# Mutating a nanobody against a Nocardioides ANTAR domain protein

The target is an ANTAR domain-containing protein from unclassified Nocardioides.

Target sequence: MTTQQRSTTVAPGGSAAVLADLAHAQQRIAQLTEALDTRGVIGRAQGIIMERYEVDEGQALEVLKRVSSQSDIPLRDIAAHLVETRRLPK

Starting nanobody (numbered sequentially along the chain): QVQLVEYGGGSVQAGGYLRLSCVASGSISDIEAIGWYRQAPGKERELVASIIIAGILKYADSVKGRFTISRDNAKNTVYLQMNSLKPEDTAVYYCAAKTSNNFGTDYWGQGTQVTVSS

Folding the sequences together gives this model.
Amino acid sequence: MTTQQRSTTVAPGGSAAVLADLAHAQQRIAQLTEALDTRGVIGRAQGIIMERYEVDEGQALEVLKRVSSQSDIPLRDIAAHLVETRRLPK
Amino acid sequence: QVQLVEYGGGSVQAGGYLRLSCVASGSISDIEAIGWYRQAPGKERELVASIIIAGILKYADSVKGRFTISRDNAKNTVYLQMNSLKPEDTAVYYCAAKTSNNFGTDYWGQGTQVTVSS
Repeated sequence: MTTQQRSTTVAPGGSAAVLADLAHAQQRIAQLTEALDTRGVIGRAQGIIMERYEVDEGQALEVLKRVSSQSDIPLRDIAAHLVETRRLPK
Repeated sequence: QVQLVEYGGGSVQAGGYLRLSCVASGSISDIEAIGWYRQAPGKERELVASIIIAGILKYADSVKGRFTISRDNAKNTVYLQMNSLKPEDTAVYYCAAKTSNNFGTDYWGQGTQVTVSS
């Protein structure tokens, strides 16, 4: 039996599949990170409202939601503005 | 720059009712919260009811179901309807407001006496 060094063609799905899986995982991590950051800023905004108006966590969230709806500004942007400036839009 | 004047205090028997009014003037467009506090002799001032930003209503547990806060924006007036009054509700009632220009700063009326006798 003769042993011969094989010529190998890289299958299109081998390394490309691993790179595609890596890209999907990286995208998922970015999406989850952004979601965590959004929850964090909303939580901080709730804390400000709880302290200022002496309301509970649920009522503080309701304030943010109503301000968001009344101003047509996304909830996360209302929360970020409050955390930065300590003011809510009227 | 907000002025608050209370009306409607008085004496009633237990089980009775009263309606307090608070007329606001001045820079009233800046008001973010407005409501009622009370102070009985020898006690600290406590929240009774308020209308806070976005129109959310807050009540002290001791008055839920008996007191109702409301407002008439055409008259710049906030009302406290007090039903099923108890001797424990005896206090000086104060109208108070917070504004956007004075975060953490309150404006207060002079107060009105409510006396509930058994």

All structures are computer models, and every effect on binding is predicted from them rather than measured.

## Design 1: F103E + G104D

Two acidic residues replace Phe103 and Gly104 in the binder's CDR3 loop. The starting nanobody has no reliable placement on the target, so neither has known contacts. The predicted hold on the target is neither tighter nor looser. Placement stays uncertain, and the starting sequence remains the current lead.

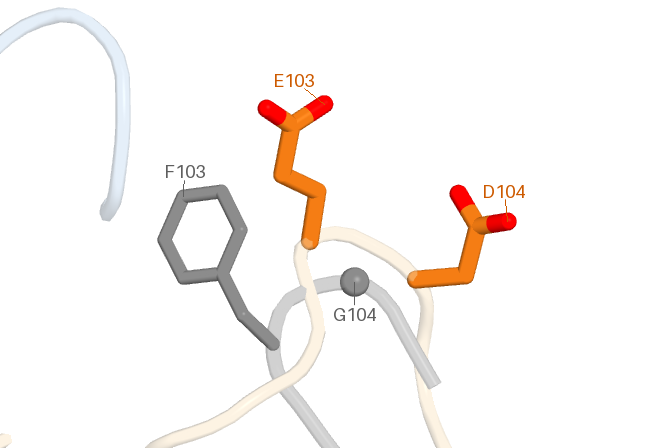
F103E + G104D, with no target residue near enough to draw; close-ups show old side chains in gray, new ones in orange and target residues in blue. The close-ups each come from a single predicted structure, whose polar contacts are dashed; the text counts only contacts that most of the models share.

## Design 2: E32I + A33I + I52L + K98W

These mutations span all three binding loops, again at positions without known contacts. Predicted binding is reduced. The added hydrophobic bulk yields no reliable placement, leaving no contacts to explain the decline.

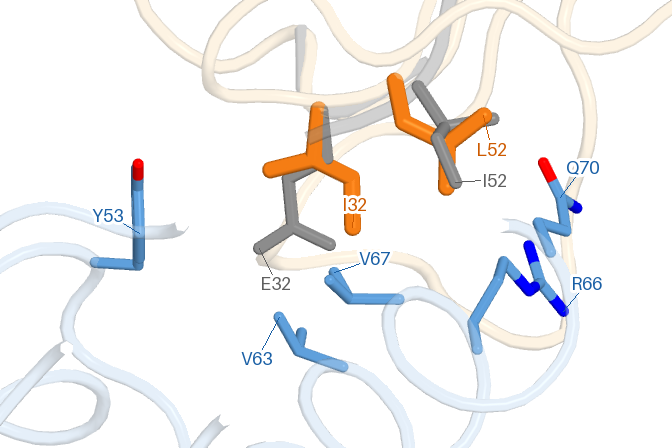
I52L and E32I with target Tyr53, Val63, Arg66, Val67 and Gln70.

## Design 3: I53V + K58N

The binder's Ile53 and Lys58, both in CDR2, have no established partners. Once they are replaced, the modelled interaction strengthens, and this design becomes the current lead.

A defined interface appears. Val53 rests against target Tyr53, Val63 and Leu88. Asn58 lies against target Val55 and hydrogen-bonds to Gln59 and the Glu54 backbone. A short amide that both donates and accepts hydrogen bonds plausibly anchors the loop better than a flexible lysine, although the two mutations are not tested separately.

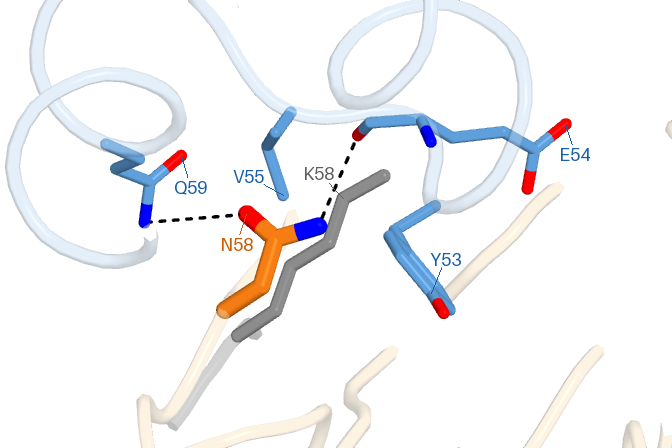
K58N with target Tyr53, Glu54, Val55 and Gln59.

## Design 4: V53F + I56W + N58W

Aromatic rings replace the binder's Val53, Asn58 and Ile56, the last of which lies against target Glu62, Val63 and Arg66. The predicted hold is far looser, and the binder no longer docks convincingly. Three large rings probably crowd the interface, and tryptophan cannot reproduce the asparagine's hydrogen bonding.

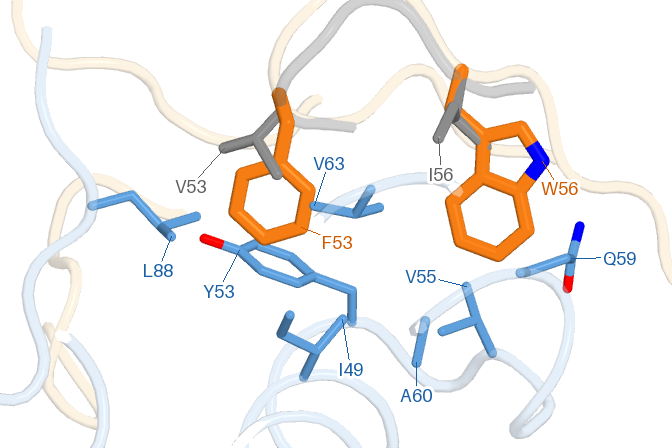
I56W and V53F with target Ile49, Tyr53, Val55, Gln59, Val63 and Leu88.

## Design 5: A33P + I52G

The binder's Ala33 in CDR1 and Ile52 in CDR2 both touch target Tyr53, and Ile52 also reaches Val63. Predicted binding falls sharply after these mutations, with no dependable placement. Glycine removes a hydrophobic side chain and proline constrains the backbone, so either could undo the packing around the tyrosine.

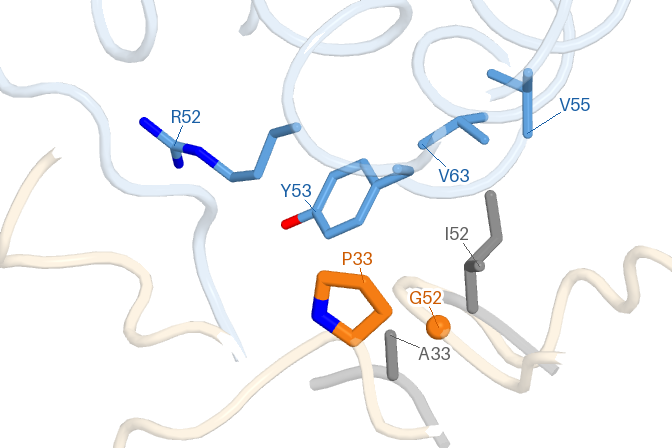
A33P + I52G with target Arg52, Tyr53, Val55 and Val63.

## Design 6: A54T + L57G + N58S + K98H

The backbones of the binder's Ala54 and Leu57 hydrogen-bond to target Arg66 and Gln59, respectively. Asn58 bonds to target Glu54 and Gln59, while Lys98 lies along target Arg52 and Tyr53. Once all four change, the modelled interaction weakens greatly and the placement becomes unreliable. Disturbing several anchors together is a likely cause, but no single mutation can be blamed.

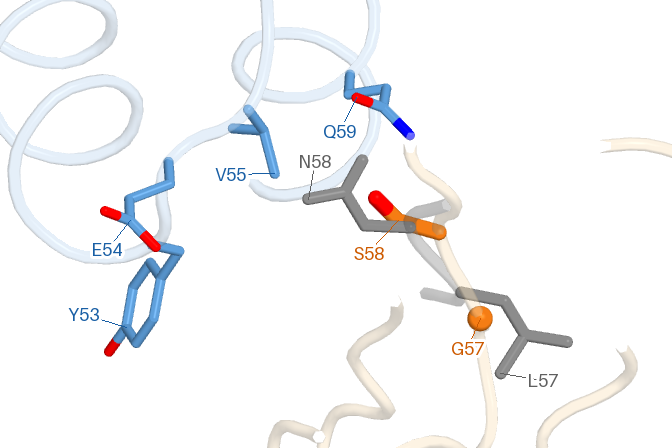
N58S and L57G with target Tyr53, Glu54, Val55 and Gln59.

## Design 7: E32D + I56F + L57Y + N58S

In the current lead, Glu32 hydrogen-bonds to target Tyr53, Ile56 covers target Glu62, Val63 and Arg66, and Leu57 and Asn58 bond to target Gln59. The predicted hold is about the same, so the lead stands.

Asp32 keeps the tyrosine bond and Phe56 extends its packing to target Gln59, but Tyr57 has no persistent contact and Ser58 only grazes the surface. The binder's Ala54 backbone switches from target Arg66 to Gln70. Broader packing may offset the lost hydrogen bonds.

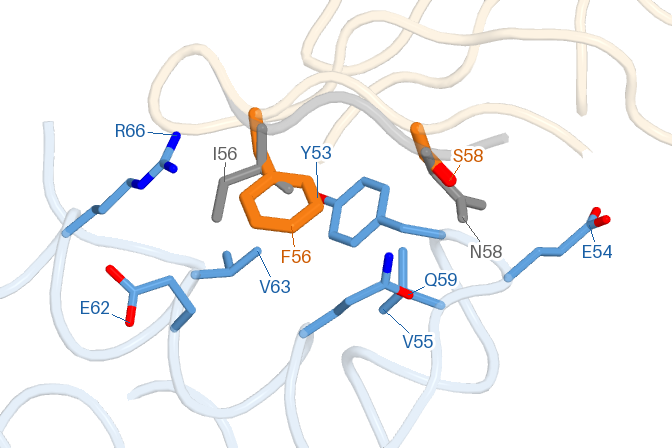
I56F and N58S with target Val55, Gln59, Glu62, Val63 and Arg66.

## Design 8: E32S + I52L + V53I

All three original residues contact target Tyr53, and the binder's Ile52 and Val53 also touch target Val63. Computed binding is reduced after the substitutions.

Ser32 preserves the hydrogen bond, but Leu52 retains only target Tyr53 and Ile53 only target Leu88. Neither reaches Val63, which suggests that side-chain shape matters on this patch as well as hydrophobicity.

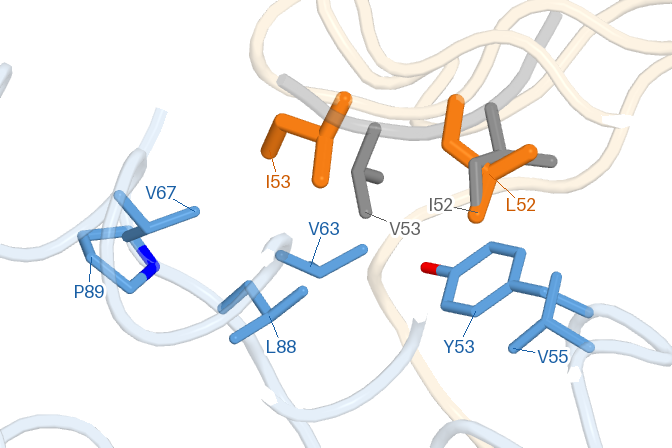
V53I and I52L with target Tyr53, Val55, Val63, Val67 and Leu88.

## Design 9: I56D + L57I + N58F + N101T

The binder's residues 56 to 58 contact the target from Glu54 to Arg66, whereas Asn101 only brushes target Arg87. With these mutations, the predicted interaction weakens markedly and no clear docking position remains. Asp56 would put a negative charge beside target Glu62 and hydrophobic Val63, and Phe58 lacks hydrogen-bonding groups on its side chain. Both may contribute.

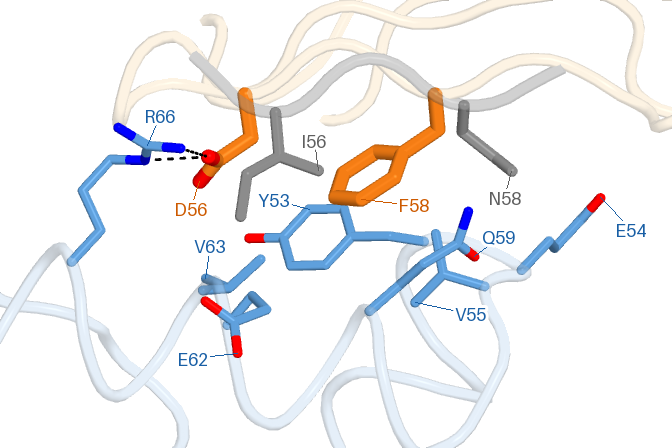
I56D and N58F with target Glu54, Val55, Gln59, Glu62, Val63 and Arg66.

## Design 10: I56V + F103P + G104D

The binder's Ile56 sits on target Glu62, Val63 and Arg66. Phe103 skims target Arg52 and Arg86, and Gly104 has no lasting contact. The predicted hold is far tighter, making this the current lead.

Val56 keeps the same partners, Pro103 settles against target Arg52, and Asp104 forms salt bridges with target Arg52 and Arg86. The binder's Gly55 and Asn101 gain backbone hydrogen bonds to target Arg66 and Arg87, respectively. Proline may stiffen CDR3 and present the acid to the arginines. G104D brings no gain in design 1, so any benefit seems to depend on the surrounding residues.

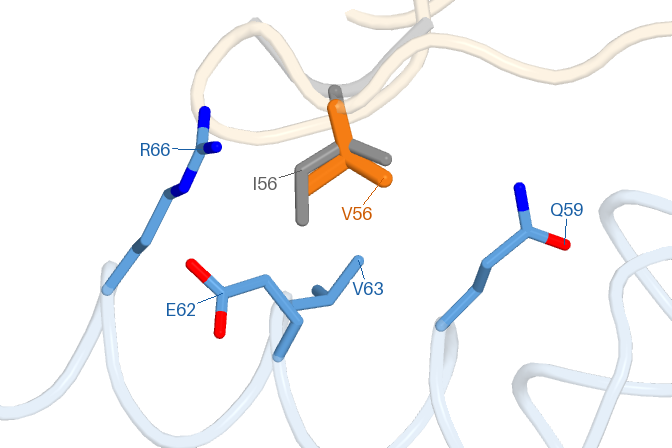
I56V with target Gln59, Glu62, Val63 and Arg66.

## Design 11: G55H + K98Y + P103T + D104P

The binder's Gly55 bonds to target Arg66, and Lys98 lies along target Arg52 and Tyr53. Pro103 and Asp104 also engage that arginine. Predicted binding drops steeply after these mutations.

His55 retains the backbone bond and Tyr98 adds a hydrogen bond to target Arg52. However, Thr103 and Pro104 make no stable contact, and Asn101 loses its bond to target Arg87. The loss of CDR3 contacts, including the salt bridges, is the likeliest explanation.

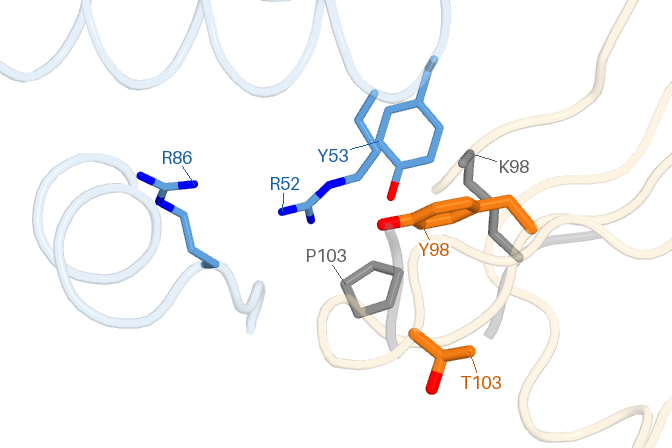
K98Y and P103T with target Arg52, Tyr53 and Arg86.

## Design 12: I52W + A54F + V56H

The binder's Ile52 touches target Tyr53 and Val63, Ala54 meets target Arg66, and Val56 contacts both Val63 and Arg66. Once rings occupy all three positions, the modelled interaction weakens severely and the docking is uncertain. Combined bulk probably keeps CDR2 from lying against the helix, since a ring at position 56 is tolerated in design 7.

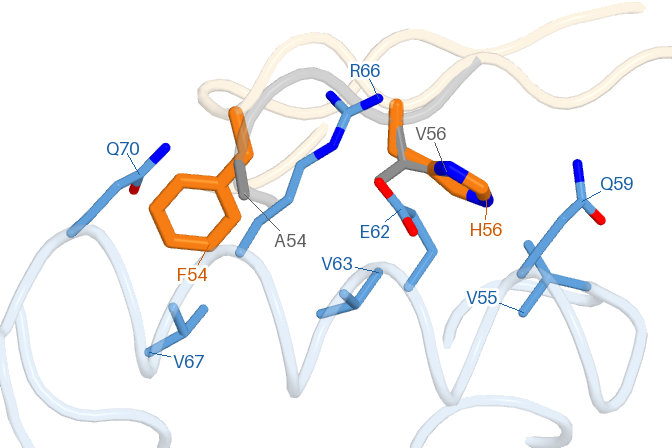
A54F and V56H with target Gln59, Glu62, Val63, Arg66, Val67 and Gln70.

## Design 13: D30A + K98M

The binder's Asp30 forms a salt bridge with target Lys90, and Lys98 rests on target Arg52 and Tyr53. The predicted hold is much looser with both charges removed.

Ala30 makes no persistent contact. Met98 keeps the lysine's packing partners, yet the binder's Pro103 and Asp104 lose target Arg52, and Asn101 loses target Arg87. The missing Lys90 bridge, a shift in CDR3 or both could be responsible.

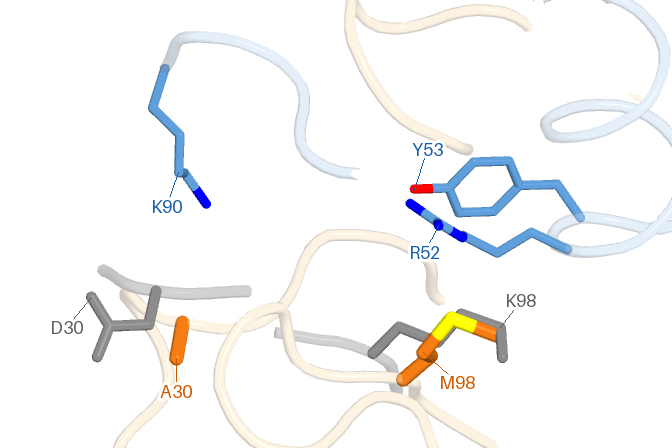
K98M and D30A with target Arg52, Tyr53 and Lys90.

## Design 14: E32N + A54G + S100N + N101T

The binder's Glu32, Ala54 and Asn101 hydrogen-bond to target Tyr53, Arg66 and Arg87, respectively, and Ser100 touches target Lys90. Predicted binding improves, and this design becomes the current lead.

Asn32 now leans on target Tyr53, and the Gly54 backbone bonds to both target Arg66 and Gln70. Asn100 packs against target Arg87 and Leu88 and bonds to the Leu88 backbone, while Thr101 keeps the Arg87 bond. The binder's Val53 moves from target Tyr53 and Val63 to Val67. The new hydrogen bonds may outweigh the loss of Asp104's salt bridge to target Arg52.

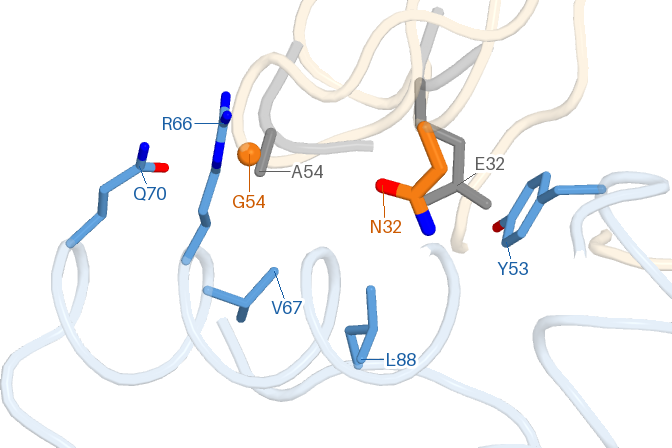
A54G and E32N with target Tyr53, Arg66, Val67, Gln70 and Leu88.

## Design 15: I52N + L57F + N100T

The binder's Ile52 covers target Tyr53 and Val63, while Leu57 and Asn100 bond to target Gln59 and Leu88, respectively. Once they are mutated, the computed interaction weakens sharply, leaving no trustworthy placement. Polar Asn52 probably suits the hydrophobic patch poorly, and the shorter Thr100 may not reach the target backbone.

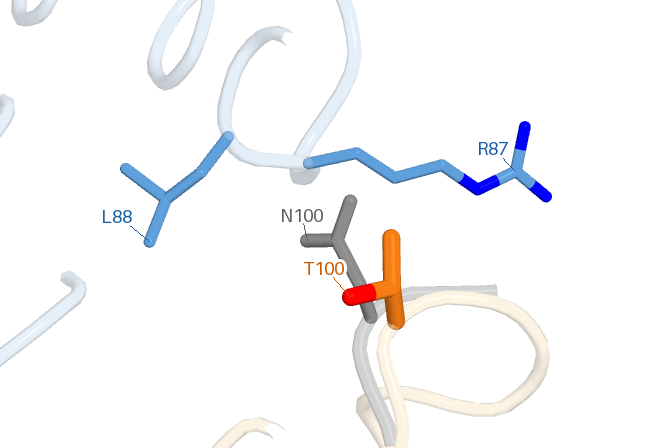
N100T with target Arg87 and Leu88.

## Design 16: G54L + N100Y + T101R

The binder's Gly54 bonds to target Arg66 and Gln70, Asn100 to target Leu88, and Thr101 to target Arg87. The predicted hold is essentially unchanged, and the current lead is kept.

Leu54 trades the Gln70 bond for packing on target Arg66, Val67 and Gln70. Tyr100 likewise gives up its hydrogen bond and spreads over target Leu88, Pro89 and Lys90. Arg101 keeps the backbone bond to target Arg87. Gains and losses appear to balance.

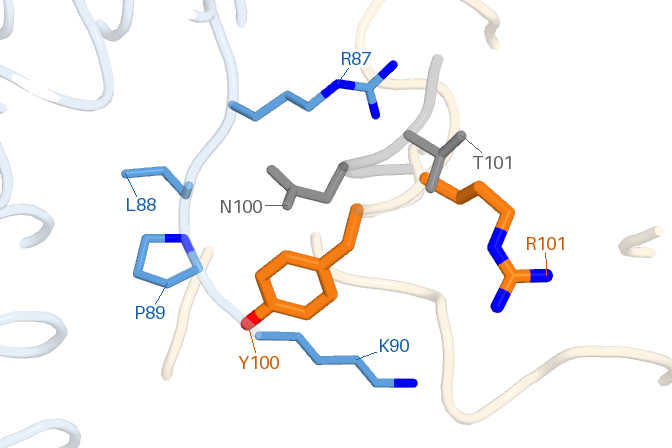
N100Y and T101R with target Arg87, Leu88, Pro89 and Lys90.

## The resulting binder

Design 14 is the best overall, with a confidently modelled interface and far stronger predicted binding than the start. It carries E32N + I53V + A54G + I56V + K58N + S100N + N101T + F103P + G104D.

Final sequence: QVQLVEYGGGSVQAGGYLRLSCVASGSISDINAIGWYRQAPGKERELVASIIVGGVLNYADSVKGRFTISRDNAKNTVYLQMNSLKPEDTAVYYCAAKTNTNPDTDYWGQGTQVTVSS

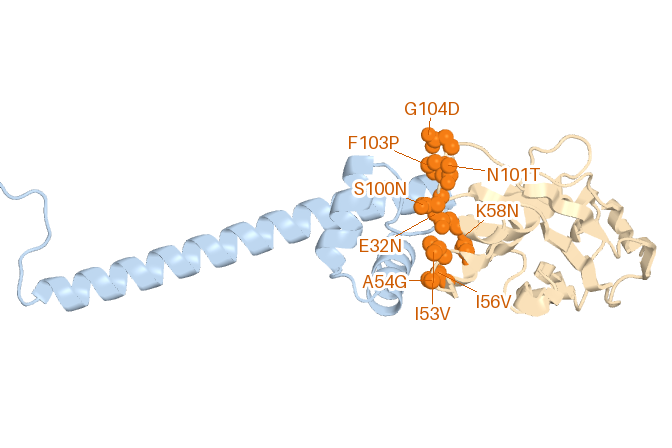
The final complex, with the target in pale blue, the binder in pale orange and mutated side chains as orange spheres.

## What the predictions favor

Because mutations come in groups, individual preferences are inferences. The predictions favor compact hydrophobic side chains against target Tyr53, Val63 and Val67, supplied by the binder's Ala33, Ile52, Val53 and Val56. Every design that replaces Ile52 fares worse.

Hydrogen bonds surround this patch. The binder's backbone at 54, 55 and 57 engages target Arg66, Gln70 and Gln59, and its backbone at 101 engages target Arg87. Asparagine at binder positions 58 and 100 suits the target's backbone at Glu54 and Leu88.

In CDR3, the models favor Lys98 and Pro103 against target Arg52. Keeping the binder's Asp30 and Asp104 also looks prudent, although their salt bridges are not among the final model's established contacts. The changes to avoid are several new rings at once in CDR2, glycine or a polar residue at binder position 52, and an acid at binder position 56.